# Reshaping a nanobody against a PIN domain protein

The target is a PIN domain-containing protein from Gammaproteobacteria: MILVDTAIWVNHLHQRNEELSALLDNDAILIHPFVIGELACGSLRHRRRVLTGLHEIPSIDMVSNRGVMDFIERNALFSVGIGWIDAHLLAATARTEGCQLWTRDKRLQFQAERLNISHSCVYA

The starting binder is a nanobody: QVQLQESGGGLVQAGGSLRLSCAASGNISSIDDMGWYRQAPGKEREFVAGITLVGTGYADSVKGRFTISRDNAKNTVYLQMNSLKPEDTAVYYCAAVDSKRDDRYWGQGTQVTVSS

Folding the sequences together gives this model.
Amino acid sequence: MILVDTAIWVNHLHQRNEELSALLDNDAILIHPFVIGELACGSLRHRRRVLTGLHEIPSIDMVSNRGVMDFIERNALFSVGIGWIDAHLLAATARTEGCQLWTRDKRLQFQAERLNISHSCVYA
Amino acid sequence: QVQLQESGGGLVQAGGSLRLSCAASGNISSIDDMGWYRQAPGKEREFVAGITLVGTGYADSVKGRFTISRDNAKNTVYLQMNSLKPEDTAVYYCAAVDSKRDDRYWGQGTQVTVSS
């Protein structure tokens, strides 16, 4: 299973991403409620249809705010250039067996790699 | 710009050890995270080990055999590779990630060859 960050969703909604489309067709995608929330704060073409479609994707189990605070400390995720929502994505991915995080943010990707939960991608 | 220079690669027998070094220079004031990646012939580049200001992490295939360390005074990261296997044969790349910008920098790579 693959959890996809907000930026990949934004780009896909603007211009179809072939890998993401294939993974969706194979039921290999989970979505985080905070990713839906971030997308909802943006400018969405066909807003009602898009949000309805996002809610049909299986949701990853969230880690509580207290659980994410503990996850940050245990895994040294402070001072590494990632935000609160990023930490939630990492925590939810790490808690979900067989799940990997797909991101193009190089700082978030590095943390996912060292935690062994990164979806493989071509390095530049 | 940031420049990364790897050294310490070479030929070693299975069961042997090597120590890789990566020296960072240039505009390095916000370079806090560094790591090692490797690429075997015909395979994708893969993560090996990473170090932050306060933590480390390793790929499962190298845990217990490889150790990443840092000398902040020299802006240098090391990879101590013990109990080497033929499967560890690859070009090893140093990478650096800027904690304040979305930038990643790569070295040119150093060849590690493990003979059986």

The site centres on a target helix bearing Lys106, Arg107, Phe110, Glu113 and Arg114, flanked by loops carrying Phe78 and Tyr123. Numbering is sequential along each chain, with no antibody scheme.

Nothing here is measured: structures and outcomes alike are computed predictions. Each round changes binder residues in the incumbent, the best design so far.

## Round 1: Gly55→Asn, Val97→Asp

Problem: Would these changes help or hurt the predicted interaction?

Solution: Hurt. Gly55 grazes target Ala76, and Val97 rests against target Arg107 and Phe110. The variant has no reliable pose, perhaps because it loses that nonpolar packing. The starting design stays.

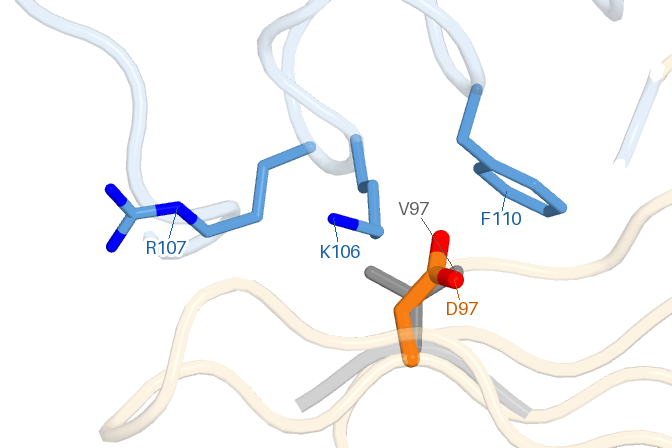
Val97→Asp overlaid on the earlier pose near target Arg107 and Phe110, with the old side chain gray, the new orange and target residues blue. Throughout, dashed lines are the polar contacts of just the one model drawn; the description keeps to bonds found in a majority of the models.

## Round 2: Asp33→Tyr, Asp102→Gly

Problem: How would this pair alter modelled engagement?

Solution: It weakens engagement. Asp33 hydrogen-bonds to target Gln111, and Asp102 to the backbone of target Lys106. Losing either bond could matter, but the variant cannot be placed confidently.

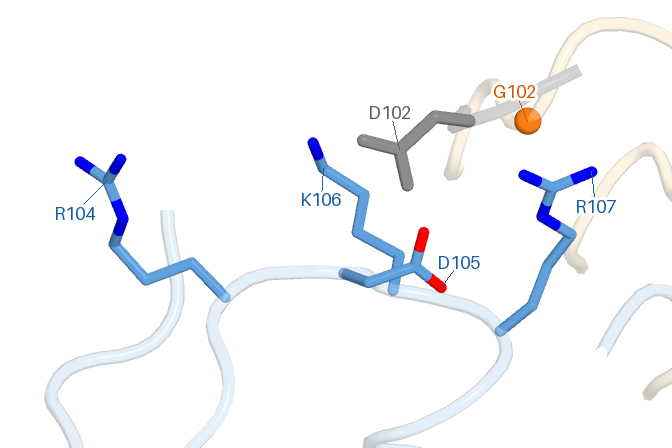
Asp102→Gly overlaid near target Asp105 and Lys106.

## Round 3: Asp33→Ile, Gly57→Ala, Val97→Trp

Problem: Would skipping these changes mean missing a better predicted binder?

Solution: No, predicted binding declines. Asp33 and Val97 both lie against target Phe110, while Gly57 brushes target Arg114. No dependable pose emerges; isoleucine cannot keep aspartate's hydrogen bond, and tryptophan may crowd the helix.

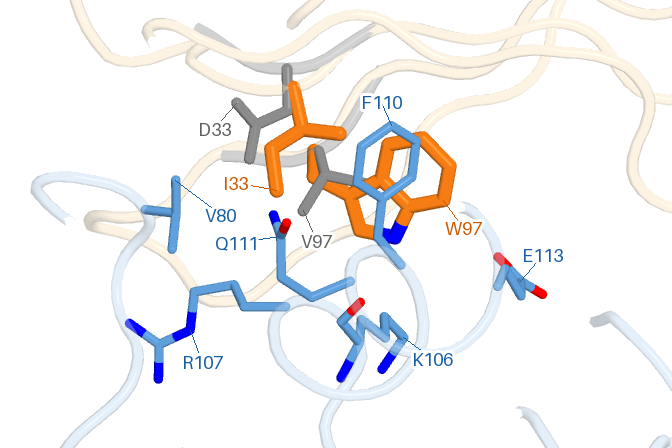
Val97→Trp and Asp33→Ile overlaid near target Arg107, Phe110 and Gln111.

## Round 4: Gly35→Tyr, Gly55→Ala

Problem: If we introduce these changes, should we expect improvement?

Solution: No, expect a decline. The glycines lightly touch target Phe110 and Ala76, respectively. Added side chains may not fit, though the variant's placement is too uncertain to tell.

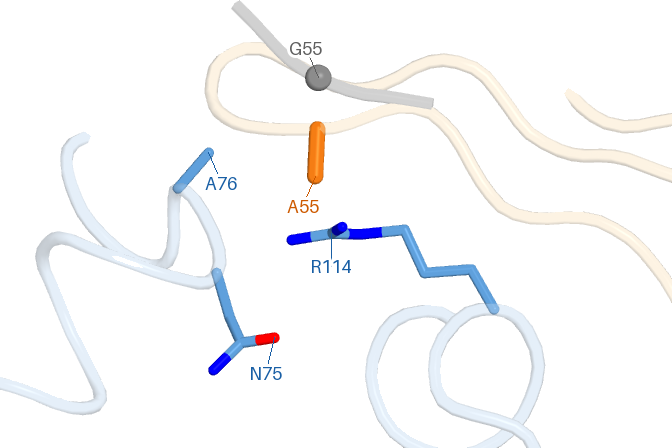
Gly55→Ala overlaid near target Ala76.

## Round 5: Asp102→Asn, Arg104→Tyr

Problem: Does this pair reduce the binder's predicted hold?

Solution: No, the modelled hold becomes firmer, and this variant becomes the incumbent. Asp102 sits near target Asp105, a like charge. Neutral Asn102 instead hydrogen-bonds to it and to target Arg107, and bonds to the backbone of both Lys106 and Arg107.

Binder Arg104 forms a salt bridge with target Glu113 and hydrogen bonds to Gln109 and the Lys106 backbone. Tyr104 gives these up and lies against target Lys106 and Phe110; it and binder Tyr37 no longer pack against target Tyr123. Relieved repulsion and aromatic packing may outweigh the losses, but neither change is tested alone.

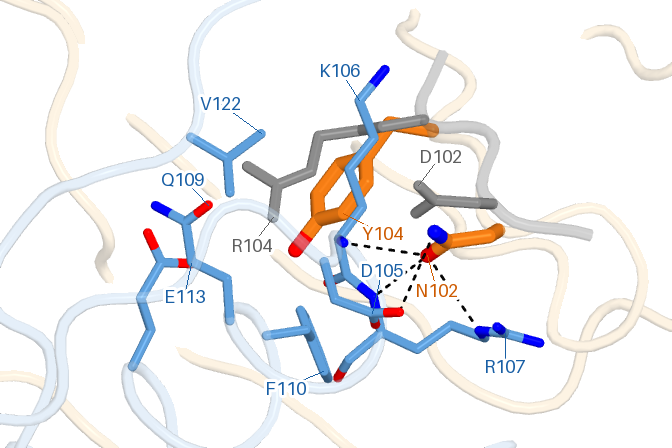
Arg104→Tyr and Asp102→Asn beside target Asp105, Lys106, Arg107, Phe110 and Glu113.

## Round 6: Val97→Asn, Tyr104→Ser

Problem: Is this variant predicted to bind more weakly than the incumbent, or more strongly?

Solution: Far more weakly, by prediction. Val97 and Tyr104 both cover target Phe110. Small polar replacements plausibly strip away that cover, and no trustworthy pose remains.

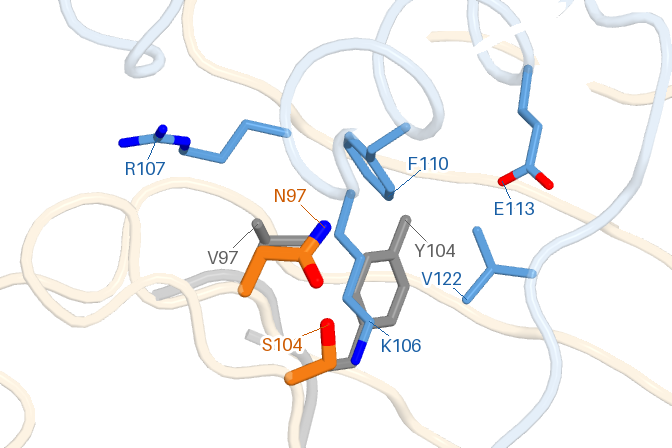
Tyr104→Ser and Val97→Asn overlaid near target Lys106, Arg107 and Phe110.

## Round 7: Asp32→Asn, Leu53→Arg

Problem: Would these changes help or hurt the modelled interaction?

Solution: Help, and both join the incumbent. Position 32 skims target Ser79 before and after. Leu53 skims it too, whereas Arg53 finds no lasting partner, and binder Asn102 loses its bond to target Asp105. These contacts do not explain the gain.

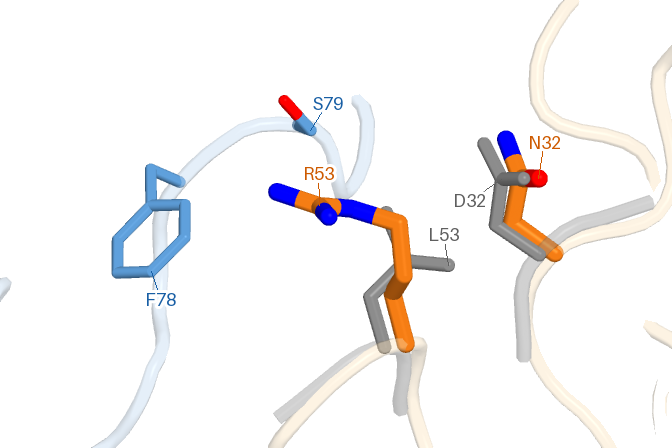
Asp32→Asn and Leu53→Arg near target Phe78 and Ser79.

## Round 8: Ala59→Ser, Asn102→Phe

Problem: How would this pair affect predicted engagement?

Solution: It weakens engagement sharply. Ala59 only grazes target Asn116, but Asn102 bonds to the target backbone at Lys106 and Arg107. A phenyl ring cannot make those bonds, which may explain why no reliable pose appears.

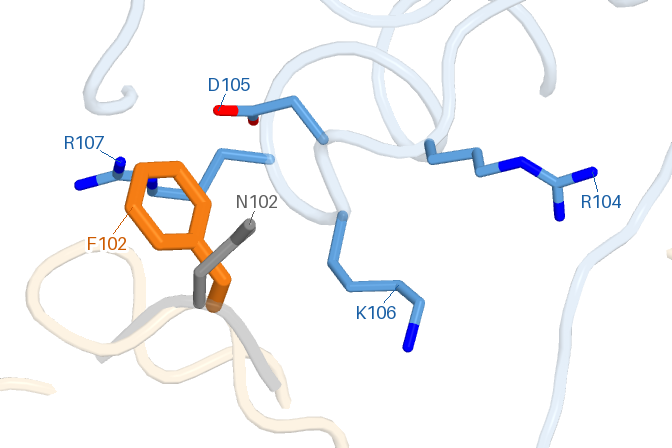
Asn102→Phe overlaid near target Lys106 and Arg107.

## Round 9: Ser99→Gly, Tyr104→His

Problem: Would passing over this pair mean missing a better predicted binder?

Solution: No, computed binding falls steeply. Ser99's backbone bonds to target Arg107, and the incumbent's Tyr104 now hydrogen-bonds to target Glu113. The variant's pose is uncertain; glycine may loosen the loop, and histidine may lack tyrosine's reach.

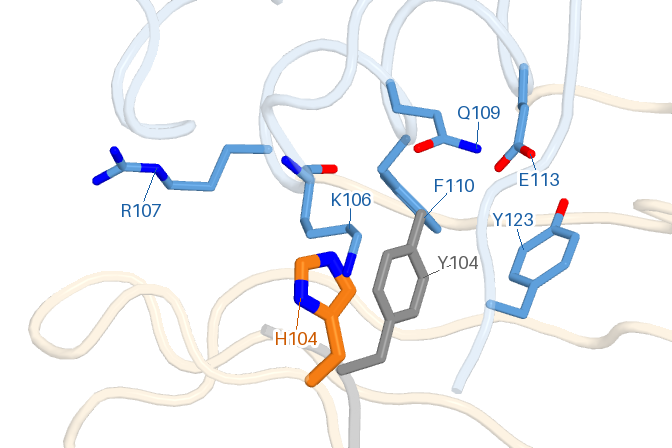
Tyr104→His overlaid near target Lys106, Phe110 and Glu113.

## Round 10: Thr56→Asp, Gly57→Glu

Problem: Should we expect these changes to improve the binder?

Solution: No, expect a large decline. Thr56's backbone bonds to target Arg114, which Gly57 just reaches. Acids might seem to suit an arginine, yet the variant cannot be placed reliably, possibly because adjacent charges or added bulk distort the loop.

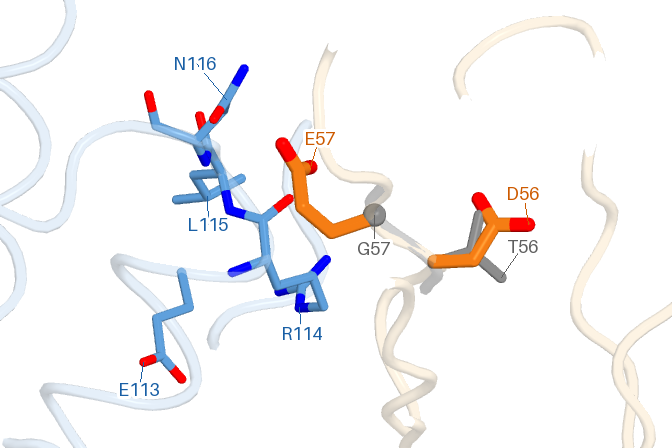
Gly57→Glu and Thr56→Asp overlaid near target Glu113 and Arg114.

## Round 11: Ile51→Leu, Ala59→Asn, Asn102→Arg

Problem: Do these changes reduce the modelled hold?

Solution: Yes, greatly. Position 51 still grazes target Phe110, and position 59 loses a faint touch on target Asn116. Arg102 forfeits asparagine's bonds to the target backbone and brings positive charge near target Arg107, a plausible cause that this round does not isolate.

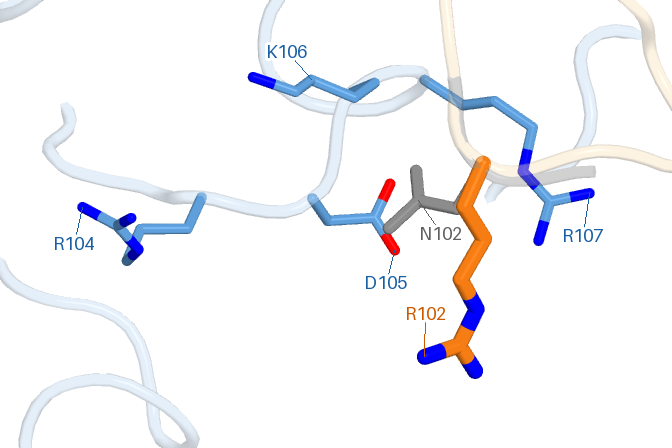
Asn102→Arg beside target Asp105, Lys106 and Arg107.

## Round 12: Gly35→Lys, Asp98→Val

Problem: Would predicted binding be weaker or stronger with this pair?

Solution: Much weaker, most likely. Gly35 and Asp98 make only glancing contact with target Phe110 and Arg107, respectively. No convincing pose results; lysine, like tyrosine earlier, may be too large for position 35.

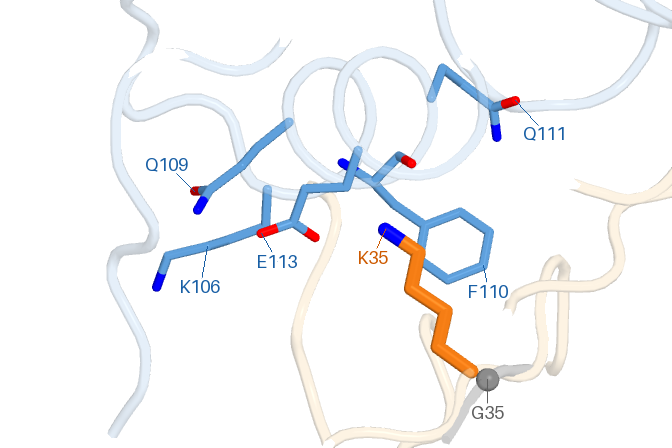
Gly35→Lys overlaid near target Phe110 and Glu113.

## Round 13: Arg53→Gly, Asn102→Asp

Problem: Would these changes help or hurt the computed interaction?

Solution: Neither, really, so the incumbent stays. Position 53 has no stable partner either way. Asp102 keeps both bonds to the target backbone and forms a salt bridge with target Arg107, perhaps offsetting renewed repulsion from target Asp105.

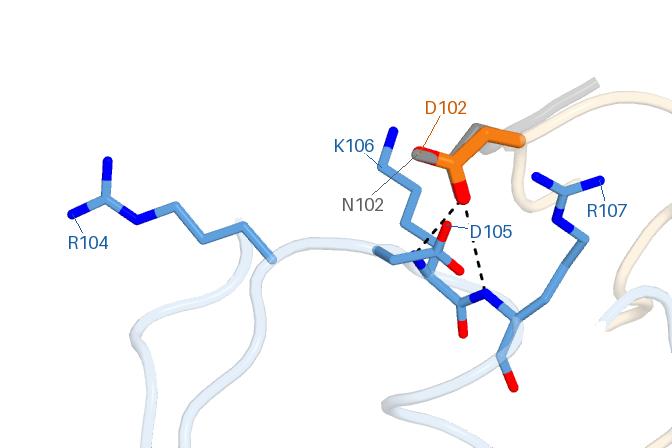
Asn102→Asp beside target Asp105 and Arg107.

## Round 14: Thr52→Glu, Ser99→Thr

Problem: How would this pair shift modelled engagement?

Solution: It weakens engagement severely. Thr52 nestles against target Val80 and Arg114, while Ser99's backbone bonds to target Arg107. A long, charged glutamate may not fit threonine's space, but there is no reliable pose to check.

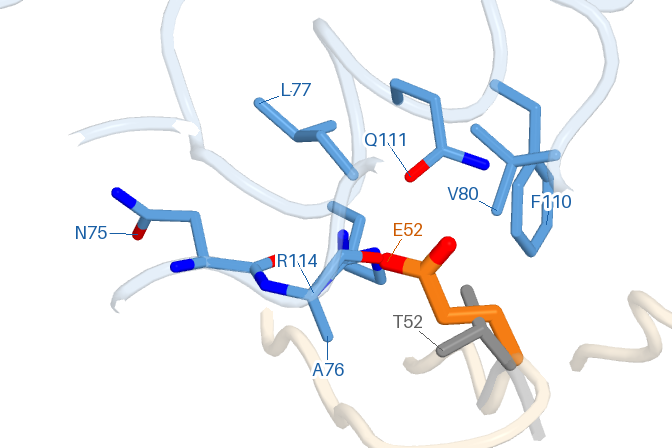
Thr52→Glu overlaid near target Val80 and Arg114.

## Round 15: Asp98→Tyr, Asn102→Asp, Tyr104→Phe

Problem: Would omitting this trio mean missing a better predicted binder?

Solution: No, predicted binding declines. Position 98 still brushes target Arg107. Asp102 sits near the like charge of target Asp105, this time without its bonds to Arg107. Phe104 keeps the ring packing and reaches target Tyr123, but lacks the hydroxyl to bond with target Glu113. These polar losses may contribute together.

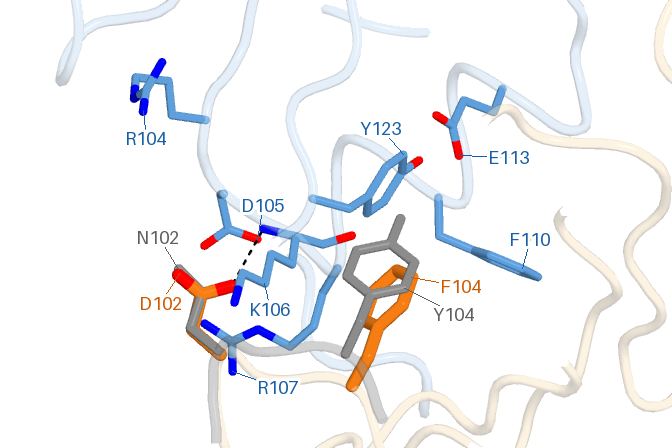
Asn102→Asp and Tyr104→Phe beside target Asp105, Phe110, Glu113 and Tyr123.

## Round 16: Met34→Val, Tyr104→Lys

Problem: If we make these changes, should we expect a better binder?

Solution: No, expect a steep decline. Met34 hardly meets target Phe110, whereas Tyr104 packs against it and target Lys106. The variant's placement is unresolved; lysine removes the ring and might repel target Lys106, although the starting design accommodates arginine here.

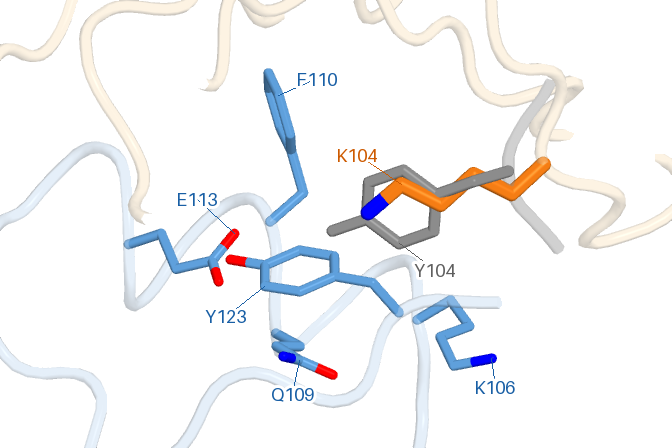
Tyr104→Lys overlaid near target Lys106, Phe110 and Glu113.

## Round 17: Arg53→Trp, Ser99→Thr

Problem: Does this pair loosen the predicted hold?

Solution: No, it is about the same, and the incumbent stays. Trp53, like arginine, finds no lasting partner. Thr99 keeps the backbone bond to target Arg107 and adds packing against target Val80, while other contacts come and go. This tolerance points to Thr52→Glu as the likelier problem in round 14.

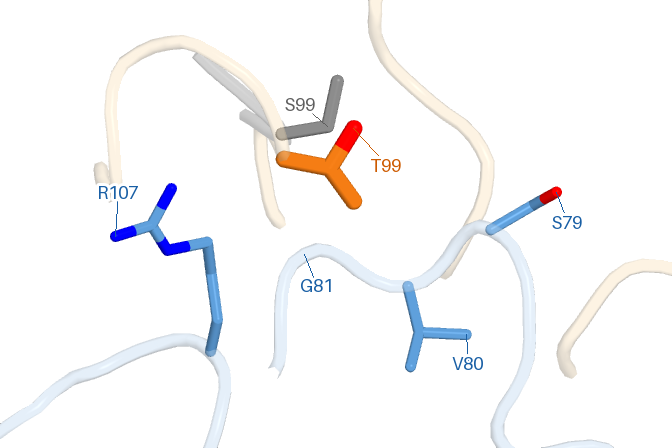
Ser99→Thr beside target Val80 and Arg107.

## Round 18: Val54→Tyr, Ala59→Ile, Arg101→Lys

Problem: Would this variant's predicted binding be weaker or stronger than the incumbent's?

Solution: Far stronger, by prediction, and all three changes are kept. Val54 packs against target Ala76 and Phe78; Tyr54 lies against Phe78 and Ser79. Position 59 still grazes target Asn116, and position 101 remains without a regular partner. An aromatic ring may suit this target loop, but the gain belongs to the trio.

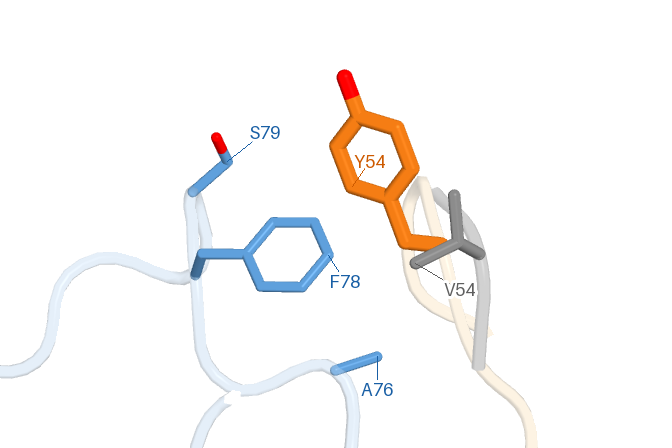
Val54→Tyr beside target Ala76, Phe78 and Ser79.

## What this target wants

The best design comes from round 18, with a confidently predicted interface and a large computed gain over the start. It carries Asp32→Asn, Leu53→Arg, Val54→Tyr, Ala59→Ile, Arg101→Lys, Asp102→Asn and Arg104→Tyr.

Final sequence: QVQLQESGGGLVQAGGSLRLSCAASGNISSINDMGWYRQAPGKEREFVAGITRYGTGYIDSVKGRFTISRDNAKNTVYLQMNSLKPEDTAVYYCAAVDSKKNDYYWGQGTQVTVSS

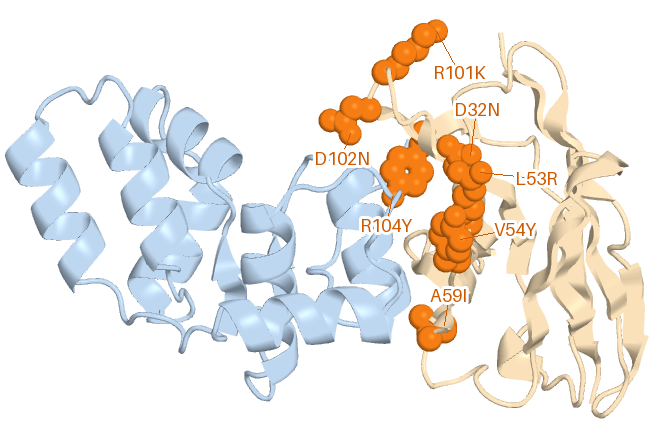
The final complex, with the target pale blue, the binder pale orange and side chains that differ from the start as orange spheres.

The predictions favor nonpolar cover for the target helix, edged with hydrogen bonds. Binder Val97 and Asp33 meet target Phe110, with Asp33 also bonding to Gln111. Position 104 suits tyrosine, whose ring meets target Lys106 while its hydroxyl reaches Glu113. Position 102 suits a short polar side chain that bonds to the target backbone: asparagine, or in one combination aspartate.

Around this core, the favored binder sets compact Thr52 against target Val80 and Arg114, and aromatic Tyr54 against target Phe78. Its framework residues Tyr37, Arg45, Phe47 and Trp106 cover target Glu113, Arg114 and Tyr123. Binder position 53 tolerates very different side chains.

Because the changes come in groups, the warnings are inferences. The predictions disfavor bulk at binder position 35, acids at 52, 56 and 57, phenylalanine or arginine at 102, and the tested replacements of Asp33, Val97 and Tyr104.